The target is a KH domain-containing protein from Cyanophyceae.

Target sequence: MPDYATLTRLLIEPLVEDPASLHIDLEATCGGGRIWVRVSFDNQDKGRVFGRGGRTLTAIRQILISSALMVGQRLNVEVHNPMARPDHPSRRGDWA

Starting nanobody, numbered sequentially rather than by an antibody scheme: EVQLVESGGGLVQAGGSLRLSCVASGIKRDGKVMAWYRQPPGNERDWVATIVGKYLIYADSVKGRFTVSRDNAKNTLYLQMNSLEPEDTATYYCWDLVNEIWGQGTLVTVSS

Predicted structure:
Amino acid sequence: MPDYATLTRLLIEPLVEDPASLHIDLEATCGGGRIWVRVSFDNQDKGRVFGRGGRTLTAIRQILISSALMVGQRLNVEVHNPMARPDHPSRRGDWA
Amino acid sequence: EVQLVESGGGLVQAGGSLRLSCVASGIKRDGKVMAWYRQPPGNERDWVATIVGKYLIYADSVKGRFTVSRDNAKNTLYLQMNSLEPEDTATYYCWDLVNEIWGQGTLVTVSS
């Protein structure tokens, strides 16, 4: 299984001002067949992570999804506001 | 100024091979996230392959046929394309994630 946390960090960390603000959480569901990657970072970096027209984040999602498909897994990326409650019931973030 | 320049495109018959290069100039990058995209005639730009750290990641349509690699000493990204099919006909672009810049593209035409 790819190290999705490391891969996600490699893709996003260069885009954030403070690496310590980047939080990545992984959840496996469906018996390990589906991976949820949850990412949060400072609001000041939202523009850089999303990119013009959201194009950078779309590319990051595509890369992560393809890495999972290489081993027969499905993957979702959720981007969350760092001020969101830790037990928020939605699987989508306040931003995305 | 930071620039990306693709080269190596051309006309090739189906089943053939080409090697594309993308040279970065102007500013040294950390060089960690680079990708190849392609735009078929009359279509939108599609992702092809990415190199990030030790990871090499490919679109399903090119897996097993294309290989991405990098020479950091030369600031050059490569795309080795084997077993080319007419559906691979496109303008190929390299892309730098951090700087959000594209090259001008190099045309690959695969004839049947």
């Amino acid at each position: 299984m790819p190290d999705y946390a490391t891969l996600t960090r490699l893709l996003i960390e260069p885009l954030v001002e403070d690496p310590a603000s980047l939080h990545i959480d992984l959840e496996a569901t469906c018996g390990g067949g589906r991976i949820w990657v949850r990412v949060s970072f400072d609001n000041q970096d939202k523009g850089r992570v999303f990119g013009r027209g959201g194009r950078t984040l779309t590319a990051i999602r595509q890369i992560l999804i393809s890495s999972a498909l290489m081993v027969g897994q499905r993957l979702n990326v959720e981007v969350h506001n760092p001020m969101a409650r830790p037990d928020h019931p939605s699987r989508r973030g306040d931003w995305a | 100024e930071v620039q990306l320049v693709e080269s190596g495109g051309g006309l090739v018959q189906a089943g053939g091979s080409l090697r594309l290069s993308c040279v970065a100039s102007g500013i040294k990058r950390d060089g960690k996230v680079m990708a190849w995209y392609r735009q078929p005639p009359g279509n939108e730009r599609d992702w092809v392959a990415t190199i990030v750290g030790k990871y090499l990641i490919y679109a399903d349509s090119v897996k097993g046929r294309f290989t991405v690699s990098r020479d950091n000493a030369k600031n050059t990204l490569y795309l080795q394309m084997n077993s080319l099919e007419p559906e691979d006909t496109a303008t190929y672009y390299c892309w730098d994630l951090v700087n959000e810049i594209w090259g001008q593209g190099t045309l690959v035409t695969v004839s049947s």

Nothing here was measured: every structure and every effect on binding is a model's prediction.

## Round 1

In the binder's CDR2, Tyr55 rests on target Leu7 and Leu10, Leu56 grazes Met70, and Ile57 lies against Leu7, Ile63, Ser66 and Ser67. Does changing tyrosine 55 to phenylalanine, leucine 56 to proline and isoleucine 57 to leucine make a stronger binder?

No, it is predicted to be weaker, so the starting design remains the baseline. Phe55 and Pro56 make no lasting contact, and Leu57 only brushes target Leu7. Binder Tyr37 gains target Ala59 and Gln62, but binder Val33 and Val52 lose target Leu11. The loop probably fits the nonpolar surface less closely.

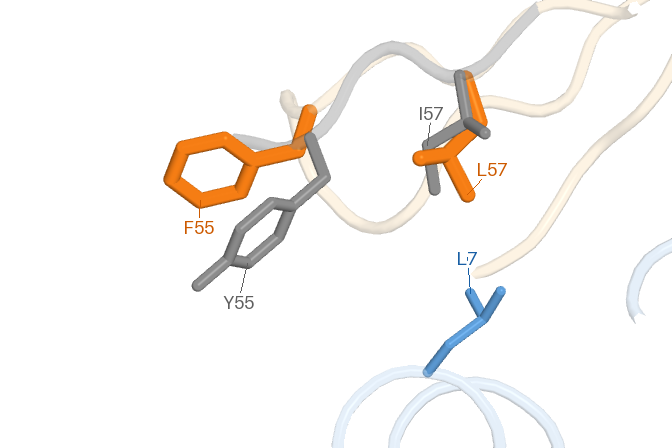
Tyrosine 55 to phenylalanine and isoleucine 57 to leucine near target Leu7, with old side chains gray, new ones orange and target residues blue. Throughout, dashed lines are the polar contacts of just the one model drawn; a bond that most other predictions lack is treated as absent in the text.

## Round 2

At the same positions, facing target Leu7, Leu10, Ile63 and Met70, what follows from tyrosine 55 to tryptophan, leucine 56 to methionine and isoleucine 57 to leucine?

A steep decline in predicted binding. The model cannot place the variant reliably. All three replacements are hydrophobic, so shape may matter as much as greasiness here.

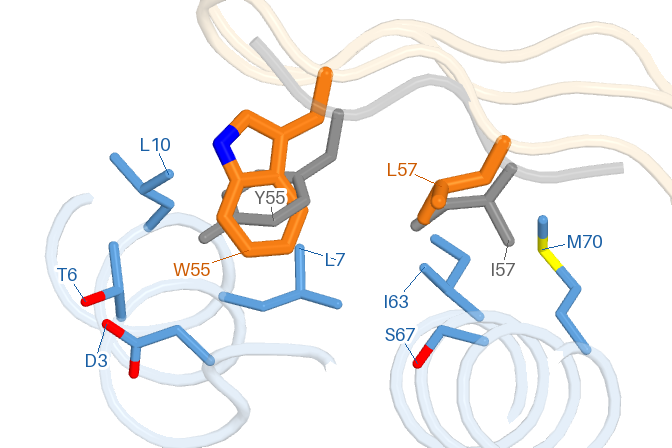
Tyrosine 55 to tryptophan and isoleucine 57 to leucine, with target Leu7, Leu10 and Ile63.

## Round 3

Binder Tyr58 lightly touches target Ser66 and Met70, next to the contacts of binder Leu56 and Ile57. Is binding better, worse or the same with leucine 56 to glycine, isoleucine 57 to threonine and tyrosine 58 to glutamate?

Much worse, the model predicts, and no dependable arrangement emerges. Together these replacements remove nonpolar surface that probably covers the target helix.

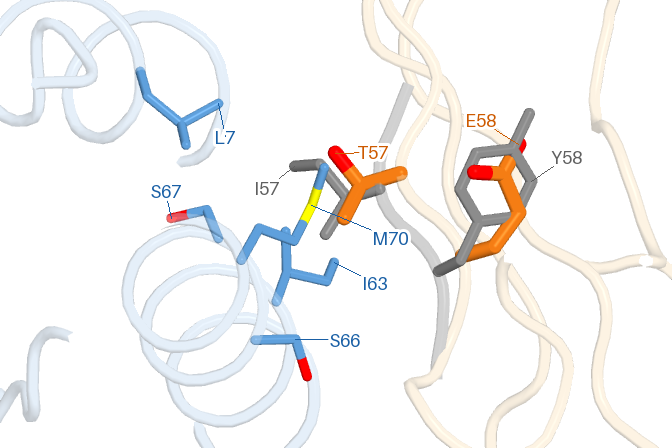
Isoleucine 57 to threonine and tyrosine 58 to glutamate, with target Leu7, Ile63, Ser66 and Met70.

## Round 4

In the binder's CDR3, Leu97 sits against target Leu15, Thr56 and Ile60, while Glu100 hydrogen-bonds to Thr56 and the Arg52 backbone. How does leucine 97 to threonine with glutamate 100 to lysine stack up against the baseline?

Far behind it in predicted binding, with the docking uncertain. Threonine offers less hydrophobic bulk, and lysine brings positive charge toward target arginines. Either could be responsible.

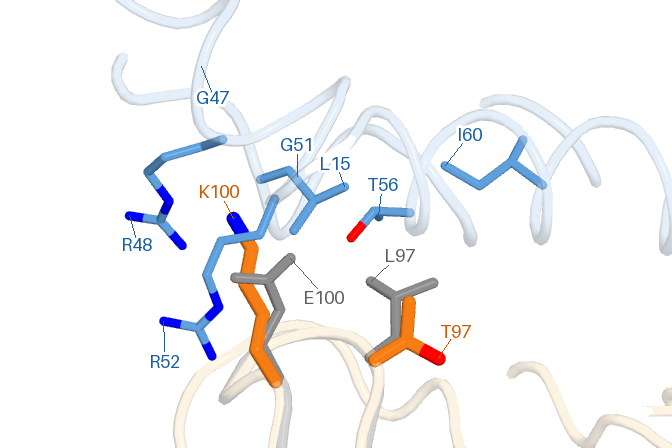
Leucine 97 to threonine and glutamate 100 to lysine, with target Leu15, Arg52, Thr56 and Ile60.

## Round 5

Would leucine 97 to arginine and glutamate 100 to glutamine, at the same binder positions flanking target Thr56, hurt binding?

Yes, they are predicted to hurt. The binder docks differently: Arg97 meets target Leu10 and forms a salt bridge with Glu13, while Gln100 has no stable partner. The shift suggests that arginine is unwelcome in leucine's largely nonpolar niche.

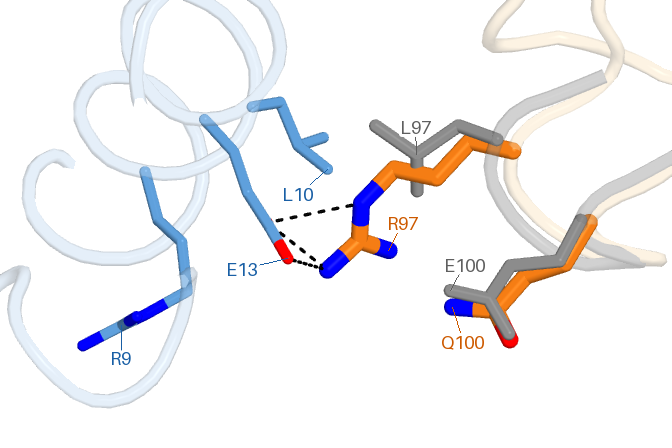
Leucine 97 to arginine and glutamate 100 to glutamine, with target Arg9, Leu10 and Glu13.

## Round 6

Val33, in the binder's CDR1, presses against target Leu11. Does valine 33 to leucine give a stronger binder?

No, a far weaker one is predicted, with no trustworthy placement. This lone replacement adds just one carbon and moves the branch point, which suggests a tight space.

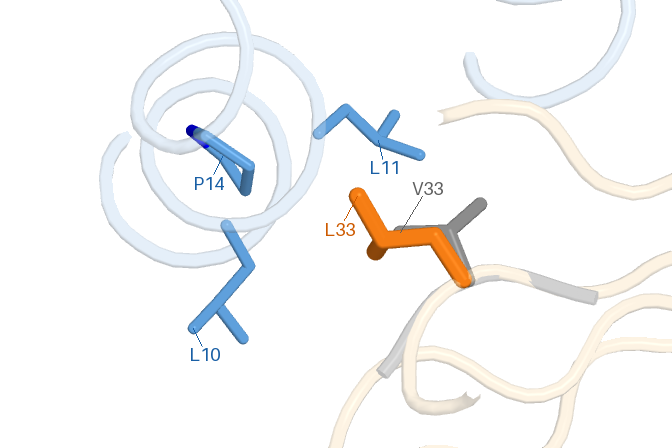
Valine 33 to leucine, with target Leu10, Leu11 and Pro14.

## Round 7

Binder Asp30 and Gly31, in CDR1, have no persistent target contact. What is the consequence of aspartate 30 to proline and glycine 31 to proline?

A predicted improvement, and this becomes the baseline. Neither proline settles against the target, but neighboring Lys32 now reaches target Pro14. Proline restricts the backbone, so the pair may hold the loop in a useful shape.

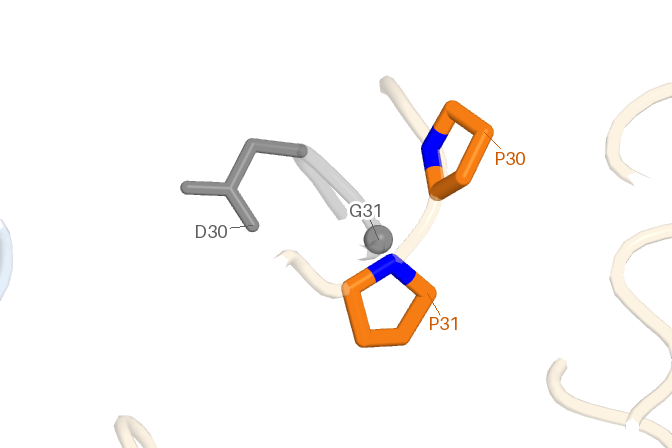
Aspartate 30 to proline and glycine 31 to proline, with no target residue close enough to show.

## Round 8

In this baseline's CDR3, Leu97 touches target Leu15 and Thr56, and Val98 touches Pro14 and Leu15. Glu100 lies against target Gly51, forms a salt bridge with Arg52 and hydrogen-bonds to Thr56. Are leucine 97 to valine, valine 98 to alanine and glutamate 100 to methionine together better, worse or the same?

Far worse in predicted binding, and the model finds no convincing complex. Two hydrophobic side chains shrink and an acid disappears, plausibly loosening the whole loop's grip.

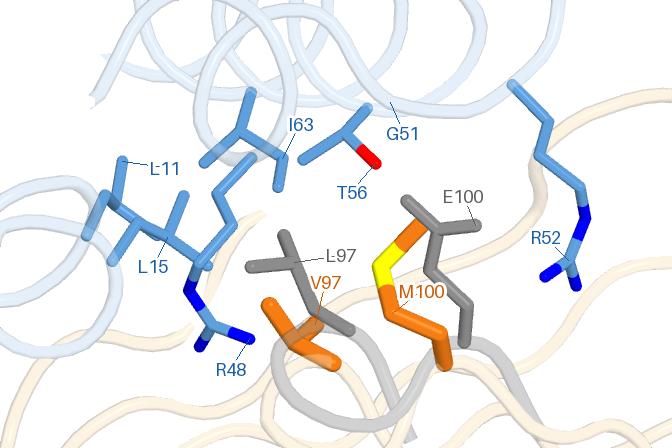
Leucine 97 to valine and glutamate 100 to methionine, with target Leu15, Arg52 and Thr56.

## Round 9

Binder Arg29, in CDR1, has no regular partner on the target. How does arginine 29 to histidine compare with the baseline?

Roughly level in predicted binding, so it is not kept. Histidine also stays clear of the target, which likely explains the indifference.

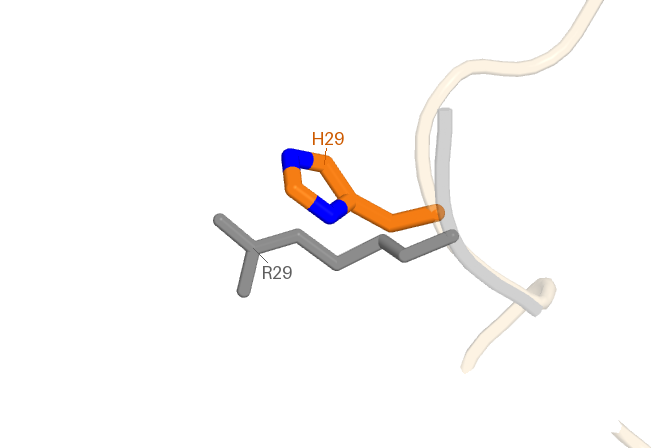
Arginine 29 to histidine, with no target residue near enough to draw.

## Round 10

Binder Tyr55 covers target Leu7 and Leu10, and Tyr58 skims Ser66 and Met70. Would tyrosine 55 to phenylalanine with tyrosine 58 to glutamate hurt?

Yes, badly, according to the model, which cannot settle on a binding mode. The lost hydroxyl at 55 or the swap of ring for charge at 58 could be the cause.

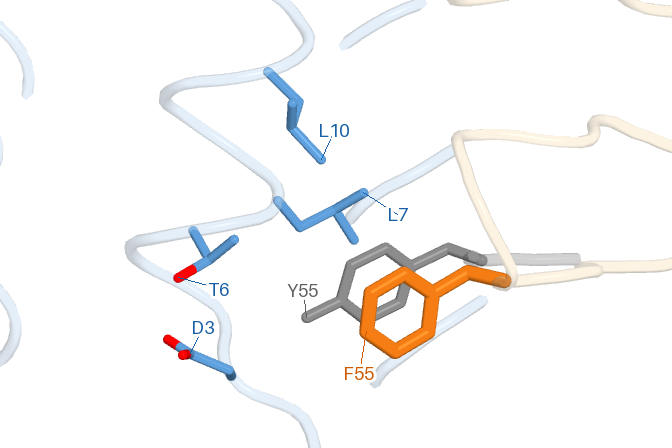
Tyrosine 55 to phenylalanine, with target Asp3, Thr6, Leu7 and Leu10.

## Round 11

Binder Glu100 engages target Gly51, Arg52 and Thr56. Is the glutamate 100 to aspartate variant a stronger binder?

Yes, it is predicted to be stronger, and it becomes the baseline. Asp100 trades those contacts for a salt bridge with target Arg55. The shorter side chain keeps its negative charge and may position it better, with less flexibility to give up.

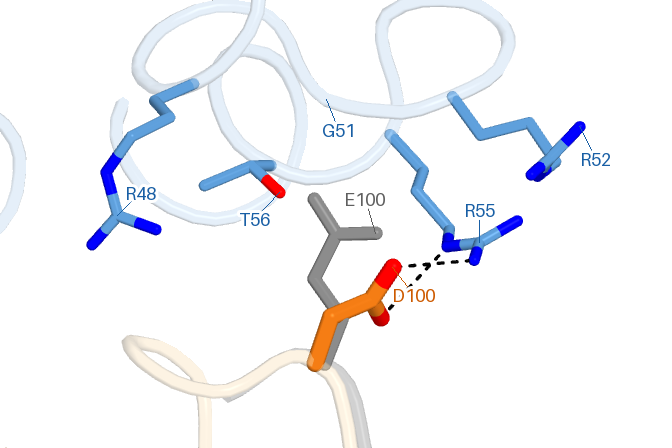
Glutamate 100 to aspartate, with target Arg52, Arg55 and Thr56.

## Round 12

In the binder's CDR2, Thr50 contacts target Ile63 and Tyr58 grazes Ser66, while CDR3's Leu97 meets Leu15 and Thr56. What comes of threonine 50 to proline, tyrosine 58 to leucine and leucine 97 to lysine?

A sharp predicted decline, with no reliable docking. Proline may distort its strand, and lysine would put charge on a mostly hydrophobic patch, but their effects cannot be separated.

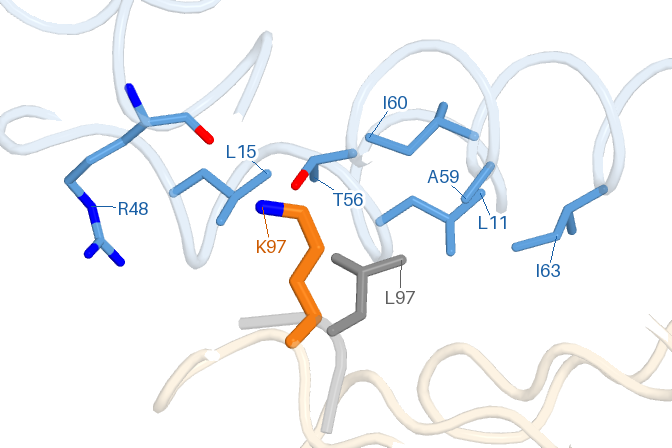
Leucine 97 to lysine, with target Leu11, Leu15, Thr56 and Ile60.

## Round 13

Is binding better, worse or the same with only leucine 97 to serine, where the binder meets target Leu15 and Thr56?

Predicted binding is much worse, and the binder's position becomes uncertain. Small, polar serine probably leaves the patch unfilled. Made alone, this replacement shows that position 97 matters in its own right.

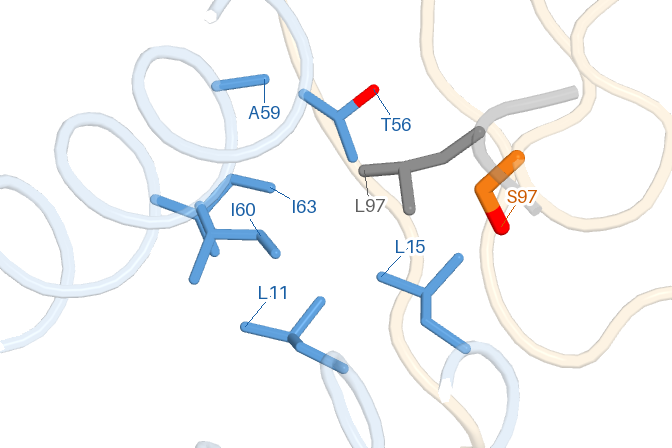
Leucine 97 to serine, with target Leu11, Leu15, Thr56 and Ile60.

## Round 14

Binder Val33 leans on target Leu11, and Tyr55 on Leu7 and Leu10. How does valine 33 to tyrosine with tyrosine 55 to aspartate stack up?

Far behind the baseline in the prediction, with no credible fit. Tyrosine may crowd a site that already rejected leucine, and aspartate is a poor chemical match for the target's leucines.

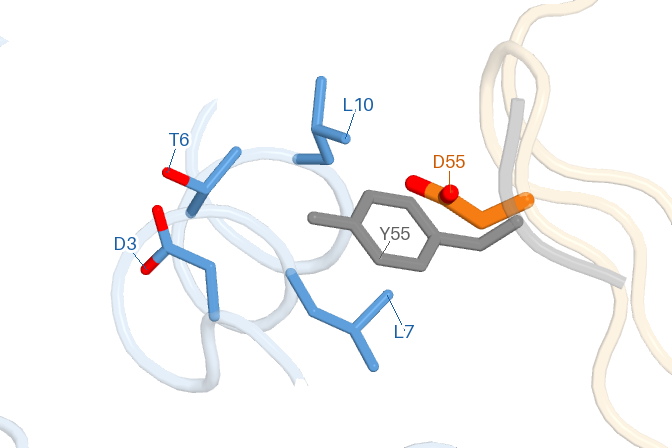
Tyrosine 55 to aspartate, with target Asp3, Thr6, Leu7 and Leu10.

## Round 15

Binder Val98 rests on target Pro14 and Leu15, and Asp100 pairs with Arg55. Would valine 98 to phenylalanine and aspartate 100 to glutamate hurt?

Yes, a large loss is predicted. Phe98 adds target Leu11, and Glu100 hydrogen-bonds to Thr56 and the Arg52 backbone instead of pairing with Arg55. Binder Val52 gains target Leu7, but Lys32 loses target Pro14, and Trp47 and Ile57 lose target Ile63. The ring may push the binder out of place, compounding the reversal of round 11.

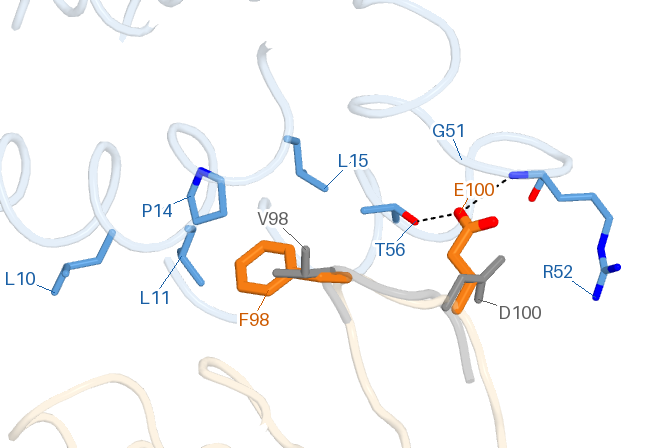
Valine 98 to phenylalanine and aspartate 100 to glutamate, with target Leu11, Pro14, Leu15, Arg52 and Thr56.

## Round 16

Binder Arg29, Lys54 and Asn99, one in each CDR, make no sustained target contact. Do arginine 29 to histidine, lysine 54 to arginine and asparagine 99 to arginine strengthen binding?

No, the variant is expected to bind about as well, and the baseline stays. The new residues find no steady partners either, probably because they face solvent.

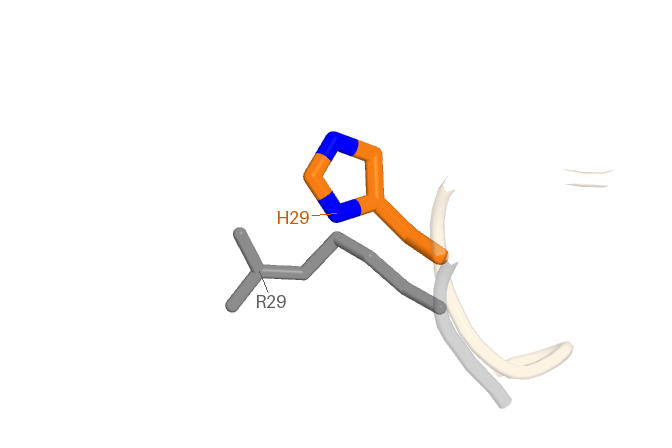
Arginine 29 to histidine, with no target residue within drawing range.

## Round 17

Binder Lys54 is free of the target, Ile57 touches target Ile63, Ser66 and Ser67, and Leu97 touches Leu15 and Thr56. What is the effect of lysine 54 to glutamate, isoleucine 57 to valine and leucine 97 to methionine?

An improvement in predicted binding, and all three enter the baseline. Glu54 remains unengaged, Val57 keeps only target Ile63, and Met97 contacts Leu11, Thr56 and Ile60. Flexible methionine may fit this hydrophobic patch better, while valine preserves isoleucine's branching next to the backbone. No one replacement can be credited.

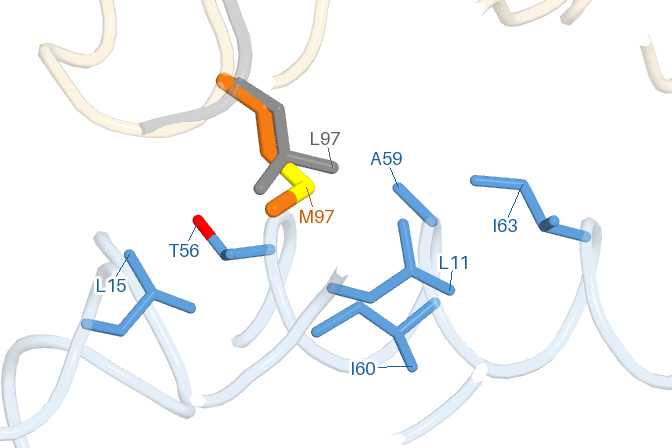
Leucine 97 to methionine, with target Leu11, Leu15, Thr56 and Ile60.

## Round 18

Binder Tyr55 still spans target Leu7 and Leu10, and Tyr58 brushes Ser66. Is tyrosine 55 to leucine with tyrosine 58 to serine better, worse or the same?

Worse, the model predicts, so neither is kept. Ser58 still brushes target Ser66, but Leu55 reaches only Leu7. Losing the ring's coverage of Leu10 is a likely contributor.

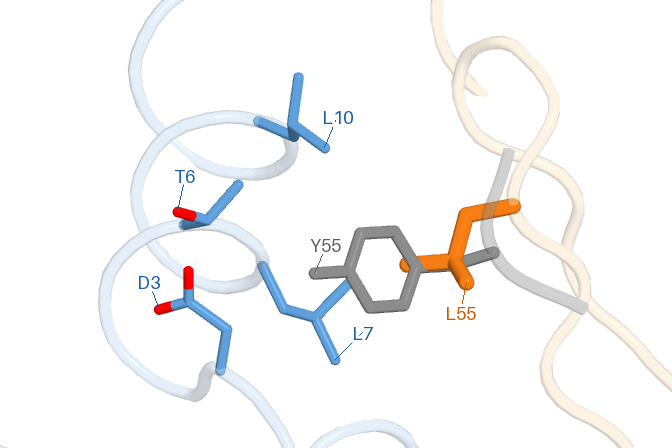
Tyrosine 55 to leucine, with target Asp3, Thr6, Leu7 and Leu10.

## What does this target want from a binder?

The best design comes from round 17 and carries Pro30, Pro31, Glu54, Val57, Met97 and Asp100. It is predicted to bind far better than the starting design, with a confidently modelled interface.

Final sequence: EVQLVESGGGLVQAGGSLRLSCVASGIKRPPKVMAWYRQPPGNERDWVATIVGEYLVYADSVKGRFTVSRDNAKNTLYLQMNSLEPEDTATYYCWDMVNDIWGQGTLVTVSS

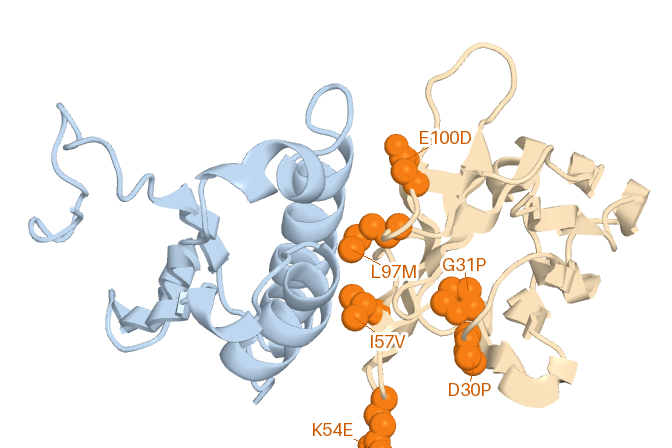
The whole final complex, with the target pale blue, the binder pale orange and side chains that differ from the start as orange spheres.

The predictions favor closely fitted hydrophobic cover for the target's helices. That means compact valines at binder 33, on target Leu11, and at 98, on Pro14 and Leu15. Position 97 suits a long nonpolar side chain, methionine or leucine, against target Thr56 and its hydrophobic neighbors. Position 57 suits valine or isoleucine on target Ile63, and 55 suits tyrosine across Leu7 and Leu10. Binder Trp47, Thr50, Val52 and Trp95 complete this surface, though none was tested alone.

At the edge, the predictions favor aspartate at binder 100, paired with target Arg55, and prolines at 30 and 31, which may help binder Lys32 reach target Pro14. Binder positions 29, 54 and 99 appear tolerant.

They argue against extra bulk at binder 33 and probably 98, small or charged residues at 97, and losing the acid at 100. Every variant that replaced binder Tyr55 or Tyr58 also fell behind, although always with other replacements present.